The starting design was a 93-residue minibinder that laid two helices and a loop against its target, a glutaredoxin domain-containing protein from Actinomycetes. All structures and binding effects here were computed, and experiments might show otherwise.

Target: MTAETNHVTIYATTWCPYCTSLRKRLDRTETPYDLVDVELDAEAAAWVESVNDGNRVVPTVKYSDGTHATNPEASAVRRKLEELTAGSTD

Starting binder: SDDEDDAGAAKEVKKIEKEMIAEYKKVLKMFEDGKASLKELKKVQREAMYMIYNMPMMEYMNKAGKAKNSSAHPPSKELIELYKEINKKIAKN

Backbone model:
Amino acid sequence: MTAETNHVTIYATTWCPYCTSLRKRLDRTETPYDLVDVELDAEAAAWVESVNDGNRVVPTVKYSDGTHATNPEASAVRRKLEELTAGSTD
Amino acid sequence: SDDEDDAGAAKEVKKIEKEMIAEYKKVLKMFEDGKASLKELKKVQREAMYMIYNMPMMEYMNKAGKAKNSSAHPPSKELIELYKEINKKIAKN
């Protein structure tokens, strides 16, 4: 697991109910992700705003292929992860 | 299943929102009793504001086809009223 890390990054806050629910759902299925707190990282907050019409909407998920999803369902994140890992059979 | 997991997310978000509202009420009460600082109350004010705006913005993004979330809902009346109470207390200080 040294160079092949998480395909999923969740941009979140610690208090947002949608963020908490998404993380709990992914944790329950042991879905791997990285977490970025947008209140602690101004560049992350700016990116979130840039993909949400200037609004800091959380959770926003960034995938390793450069795509993103705003407030996705946990099932959508899992399906995207399957897609990303299916292309990484090496 | 994914279908059952997604269907339960809306209920879970509402439960978490309710717990956060209860926590914010405790901070407001503590501030009124001189046991919490203005800084602490302003932190709660900011979080409540973001919840109130974040929820409608998610709905807007869904309508525009830029996001999909079956768990999205408008902010509760209780949260809005609490936010108004917090604003009033801060304005007096």

On the binder's first helix, Asp2, Asp5 and Glu12 met a basic patch formed by target Arg25, Arg28 and Arg78, while Val13 and Ile16 covered target Pro17. The methionine-rich second helix lay across target Trp15, Tyr18 and Val57, and its Asn54 hydrogen-bonded to the backbone of target Val58. The following loop ran along target Thr70 to Glu73. Each trial was compared with the parent, the best design up to that point.

## Trial 1

Asp6Glu + Lys68Ser left predicted binding about unchanged. In the first helix, the longer Glu6 gave up the aspartate's hydrogen bonds to target Ser75 and stayed near the like charge of target Glu73. Loop residue 68 only grazed the target in either form. The parent was retained.

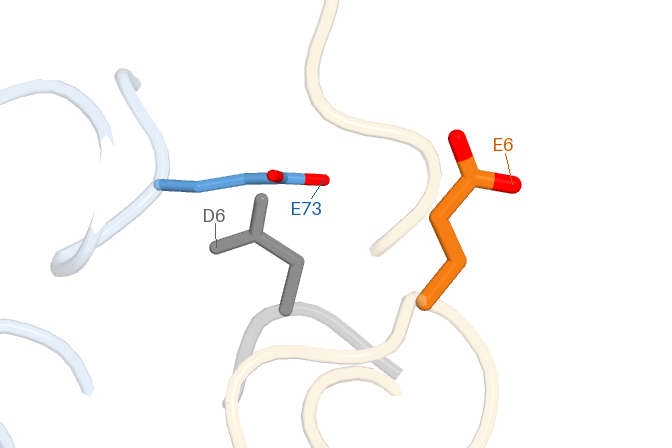
Asp6Glu beside target Glu73, with the old side chain gray, the new one orange and the target blue. Here and below, any dashes link polar atoms that lie close in one sampled model; the discussion ignores those that don't recur across predictions.

## Trial 2

Glu12Gln + Asn69Thr ranked far worse. In the parent, helical Glu12 formed a salt bridge with target Arg25, and loop Asn69 hydrogen-bonded to target Asn71. Removing the charge or shortening the polar side chain could have been costly, but the variant could not be placed reliably, leaving its contacts unknown.

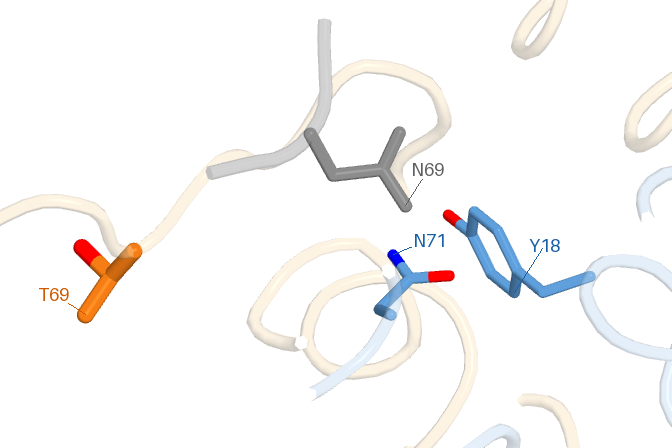
Asn69Thr overlaid on the parent's pose, with target Tyr18 and Asn71.

## Trial 3

The predicted effect of Asp2Lys + Glu47Lys was neutral, and neither edit was kept. Lys2 lost the aspartate's contacts with target Ser75 and Arg78. On the second helix, Lys47 rested against target Trp15 as glutamate had, suggesting that this contact depended on the side chain's hydrocarbon portion more than its charge.

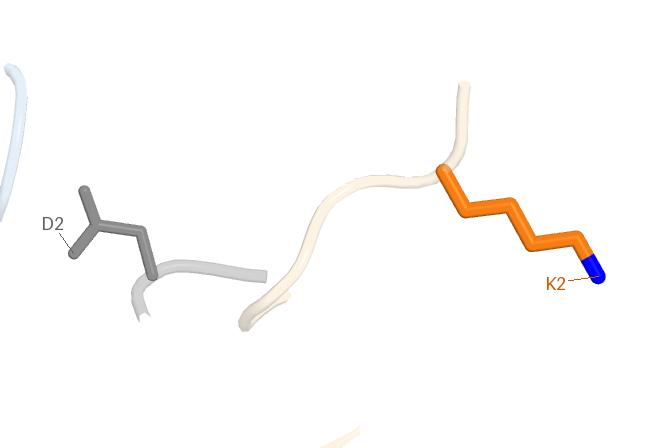
Asp2Lys, with no target residue near enough to draw.

## Trial 4

Arg46Pro + Lys66Tyr was predicted to impair binding. The edits removed the charges that had paired with target Glu39 and Asp53, respectively, and proline may also have distorted the second helix. No dependable pose emerged to distinguish these explanations.

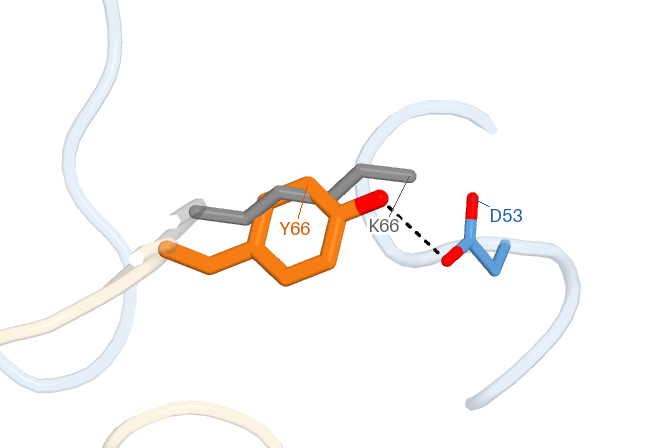
Lys66Tyr with target Asp53.

## Trial 5

Met58Leu ranked level with the parent and was not adopted. From the second helix, leucine touched target Tyr18, Val57 and Asn71 just as methionine had, so a similarly sized hydrophobic residue appeared adequate.

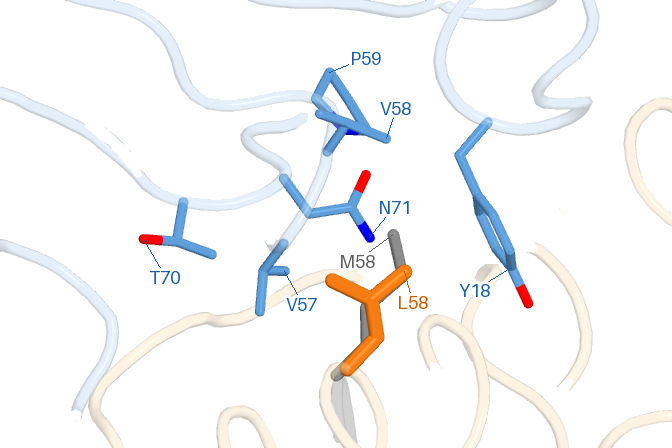
Met58Leu among target Tyr18, Val57, Val58, Pro59, Thr70 and Asn71.

## Trial 6

Pro56Arg was predicted to boost binding greatly, and the variant became the parent. Neither residue made a lasting target contact. Nearby, however, binder Tyr53 gained a hydrogen bond to target Asn55, and binder Asn54 settled against target Val58. Proline lacks the amide hydrogen used in helical bonding, so its removal probably let the second helix seat better.

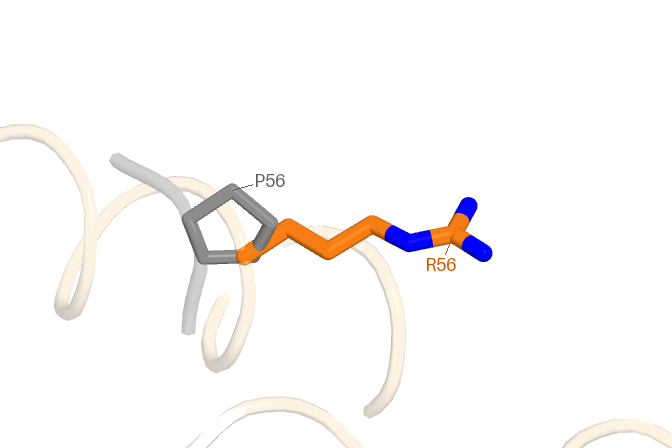
Pro56Arg, with no target residue within drawing range.

## Trial 7

Ile16Val + Asn69Ser had a negative predicted effect. The smaller Val16 in the first helix still met target Pro17 and Thr20 but no longer reached Ser21. In the loop, Ser69 hydrogen-bonded to target Asn71 but lost asparagine's bonds to the target backbone at Asn71 and Pro72. Either loss of reach could have mattered.

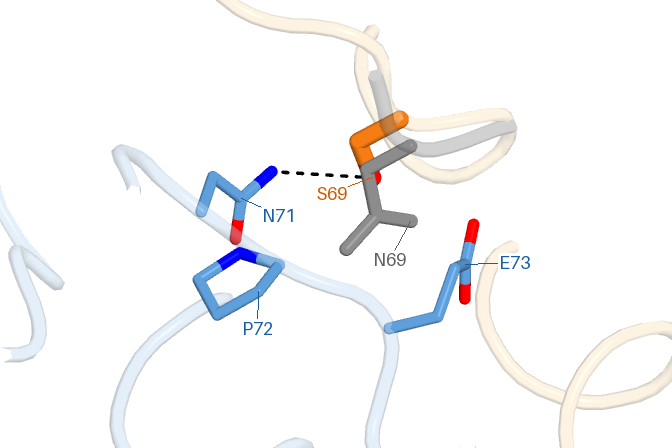
Asn69Ser with target Asn71, Pro72 and Glu73.

## Trial 8

Gly8Glu + Ser71Ala ranked better and was carried forward. Glu8 leaned on target Arg25, where glycine had made a backbone hydrogen bond, while loop Ala71 stayed peripheral. Binder Tyr50 and Tyr53 gained contacts with target Arg56 and Val57, respectively. Replacing flexible glycine may have steadied the first helix, although neither edit was tested alone.

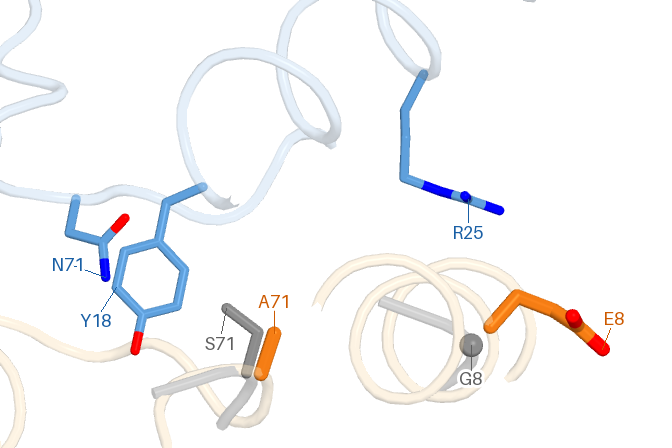
Gly8Glu + Ser71Ala with target Tyr18, Arg25 and Asn71.

## Trial 9

Ala67Val was predicted to diminish binding. Both loop residues touched target Thr70, but with valine, binder Tyr53 lost contact with target Val57, as did binder Met61 with target Asn52. The added bulk may have nudged the second helix aside.

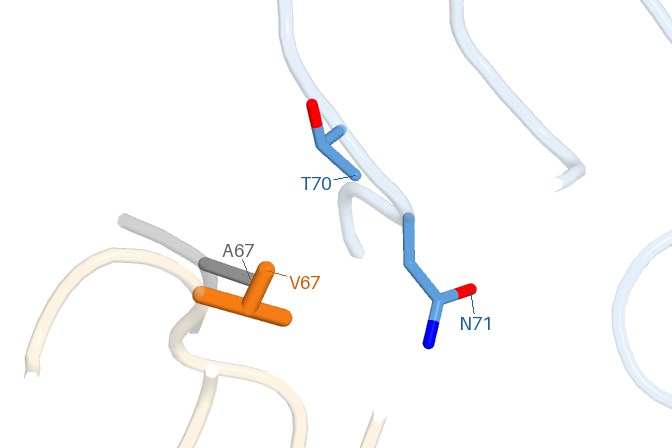
Ala67Val with target Thr70 and Asn71.

## Trial 10

Met58Ile ranked worse. Isoleucine kept target Tyr18, Val57 and Asn71 but missed Val58 and Thr70, which methionine reached in this parent. The recently gained contacts of binder Tyr50 and Tyr53 also disappeared. Since leucine had been tolerated in an earlier parent, branching next to the helical backbone was a plausible cause.

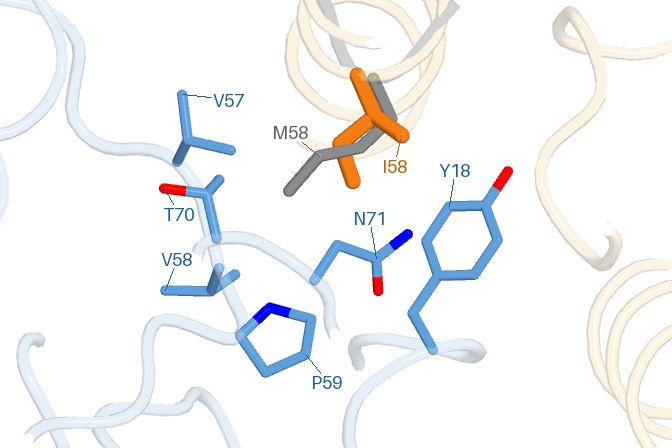
Met58Ile among target Tyr18, Val57, Val58, Pro59, Thr70 and Asn71.

## Trial 11

Asp5Glu + Ala72Val was predicted to improve binding, and both edits entered the parent. Glu5 preserved the first helix's salt bridges to target Arg25 and Arg78, though its backbone hydrogen bond to Arg25 was lost. Loop Val72 nestled against target Tyr18, which alanine had only brushed. Better coverage of that ring may have helped, but the two contributions could not be separated.

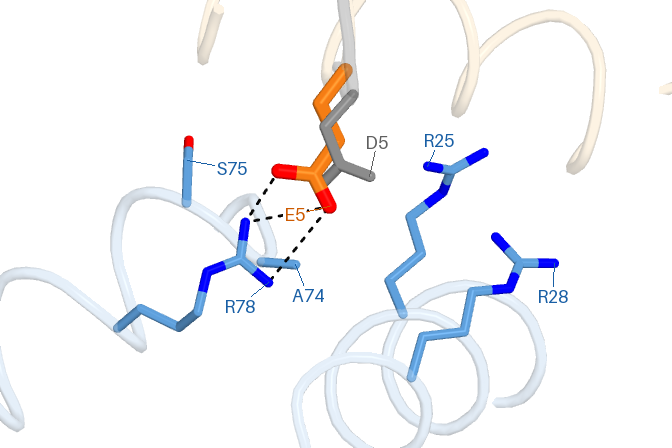
Asp5Glu with target Arg25, Arg28, Ala74, Ser75 and Arg78.

## Trial 12

For Asn54Val + His73Ile, the predicted effect was strongly negative. Val54 touched target Tyr18, but its nonpolar side chain could not replace the second helix's hydrogen bond to the target Val58 backbone. Loop residue 73 kept its own backbone bond to target Tyr18, making position 54 the likelier source of the damage.

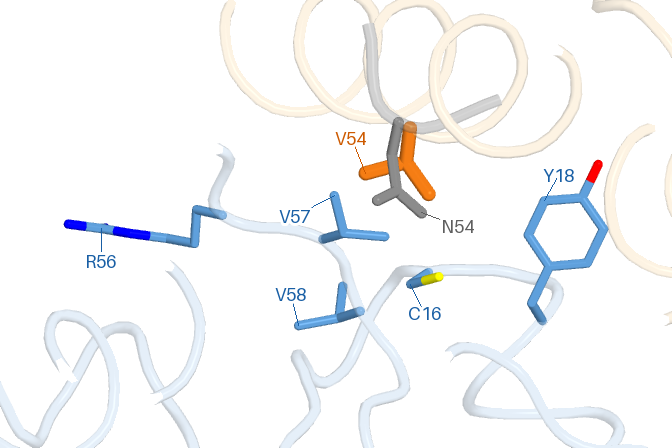
Asn54Val with target Cys16, Tyr18, Arg56, Val57 and Val58.

## Trial 13

Glu8Ala + Val44Ala made little predicted difference, so the parent stood. Residue 8 bonded to target Arg25 through its backbone in both forms, and residue 44 in the second helix stayed off the interface. Glutamate's charge thus seemed dispensable at position 8, consistent with an earlier benefit from simply replacing glycine.

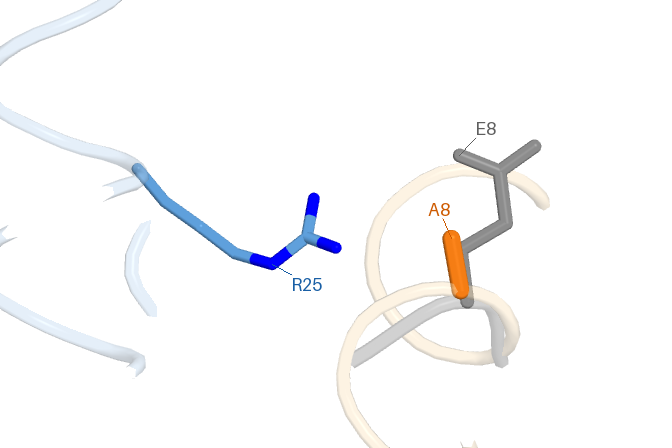
Glu8Ala with target Arg25.

## Trial 14

Glu12Trp + Asn54Ser was predicted to impair binding severely. Trp12 lay against target Ser21, Lys24 and Arg25 but forfeited glutamate's hydrogen bond to Ser21 and salt bridges to Arg25 and Arg28. Ser54 touched target Trp15 and lost the bond to the target Val58 backbone. New packing apparently could not compensate for losing polar anchors on both helices.

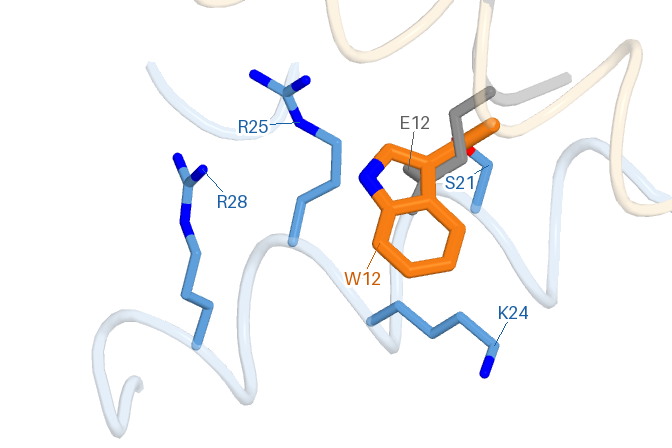
Glu12Trp with target Ser21, Lys24, Arg25 and Arg28.

## Trial 15

Asp2Phe + Ala71Ile ranked worse. At the start of the first helix, Phe2 exchanged a salt bridge with target Arg79 for simple packing, while loop Ile71 still only skimmed target Tyr18. Binder Met55 and Met58 both lost contact with that ring, suggesting a disturbance beyond the edited sites.

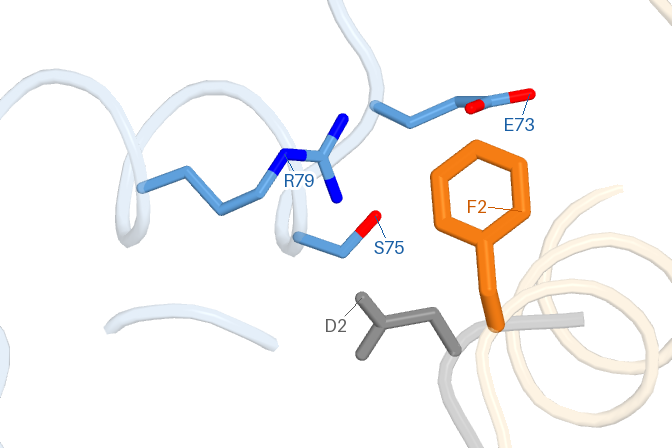
Asp2Phe with target Glu73, Ser75 and Arg79.

## Trial 16

Val72Pro was predicted to diminish binding. Proline scarcely reached target Tyr18, which valine had covered. Binder Met55 also left that ring, and binder Met58 lost target Val58 and Thr70. Proline's restricted backbone may have reshaped the loop.

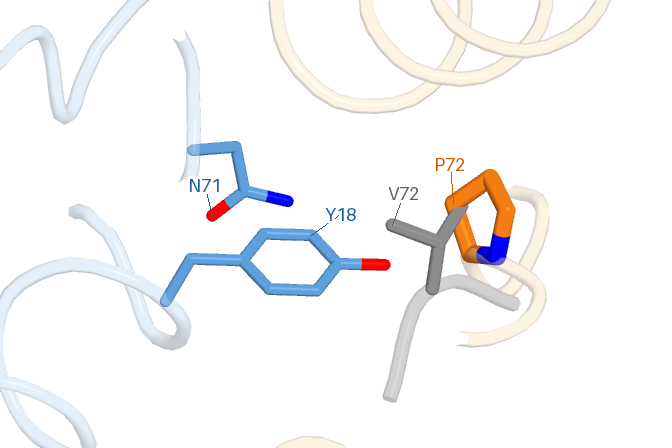
Val72Pro with target Tyr18 and Asn71.

## Trial 17

Val72Tyr ranked far worse. Despite its size, the new tyrosine made only glancing contact with target Tyr18, and binder Met58 again lost target Val58 and Thr70. The loop site seemed to suit a compact aliphatic group better than a large ring.

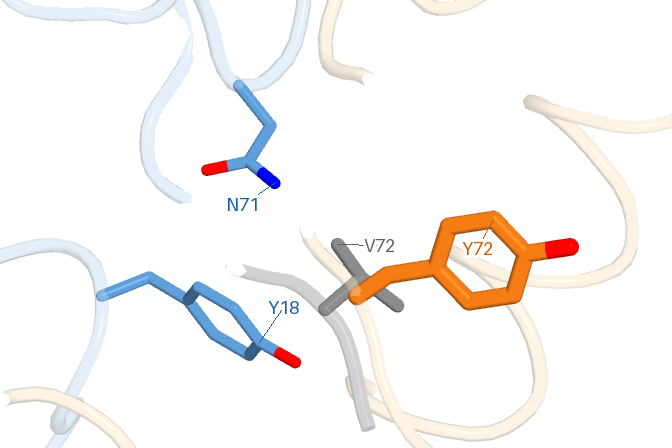
Val72Tyr with target Tyr18 and Asn71.

## The final design and the target's preferences

The best design came from trial 11 and carried Asp5Glu + Gly8Glu + Pro56Arg + Ser71Ala + Ala72Val. It ranked far better than the start, with a confidently predicted interface.

Final binder: SDDEEDAEAAKEVKKIEKEMIAEYKKVLKMFEDGKASLKELKKVQREAMYMIYNMRMMEYMNKAGKAKNSAVHPPSKELIELYKEINKKIAKN

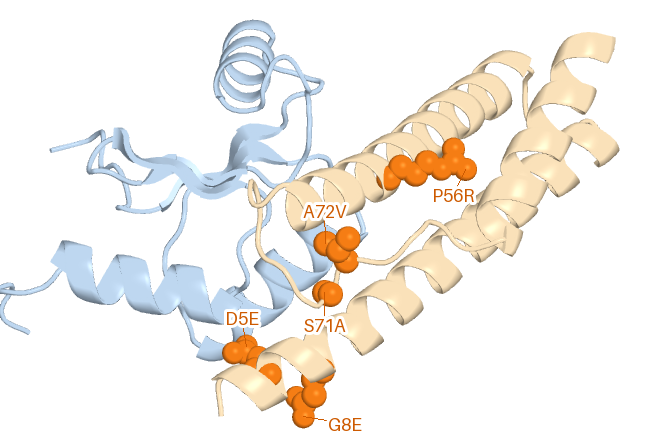
The final complex, with the target pale blue, the binder pale orange and side chains changed from the start as orange spheres.

The predictions favored an acidic first helix facing the target's arginines, with binder Glu5 and Glu12 forming salt bridges; the acid at position 2 appeared less essential. They also favored hydrophobic cover for target Trp15, Pro17, Tyr18 and Val57, supplied by binder Val13, Ile16 and several methionines. Binder position 58 suited methionine or, in the starting background, leucine, and position 72 suited valine. Binder Asn54 and Asn69 supplied hydrogen bonds to the target backbone, and every variant replacing either ranked worse, although each carried a second edit.

The predictions disfavored proline at binder positions 56 and 72, isoleucine at 58, valine in place of the small Ala67, and tyrosine at 72. Glycine at position 8 was a possible further liability. The largest predicted gain came from a position without steady target contact, suggesting that a well-formed second helix was important for presenting the side chains that met the target.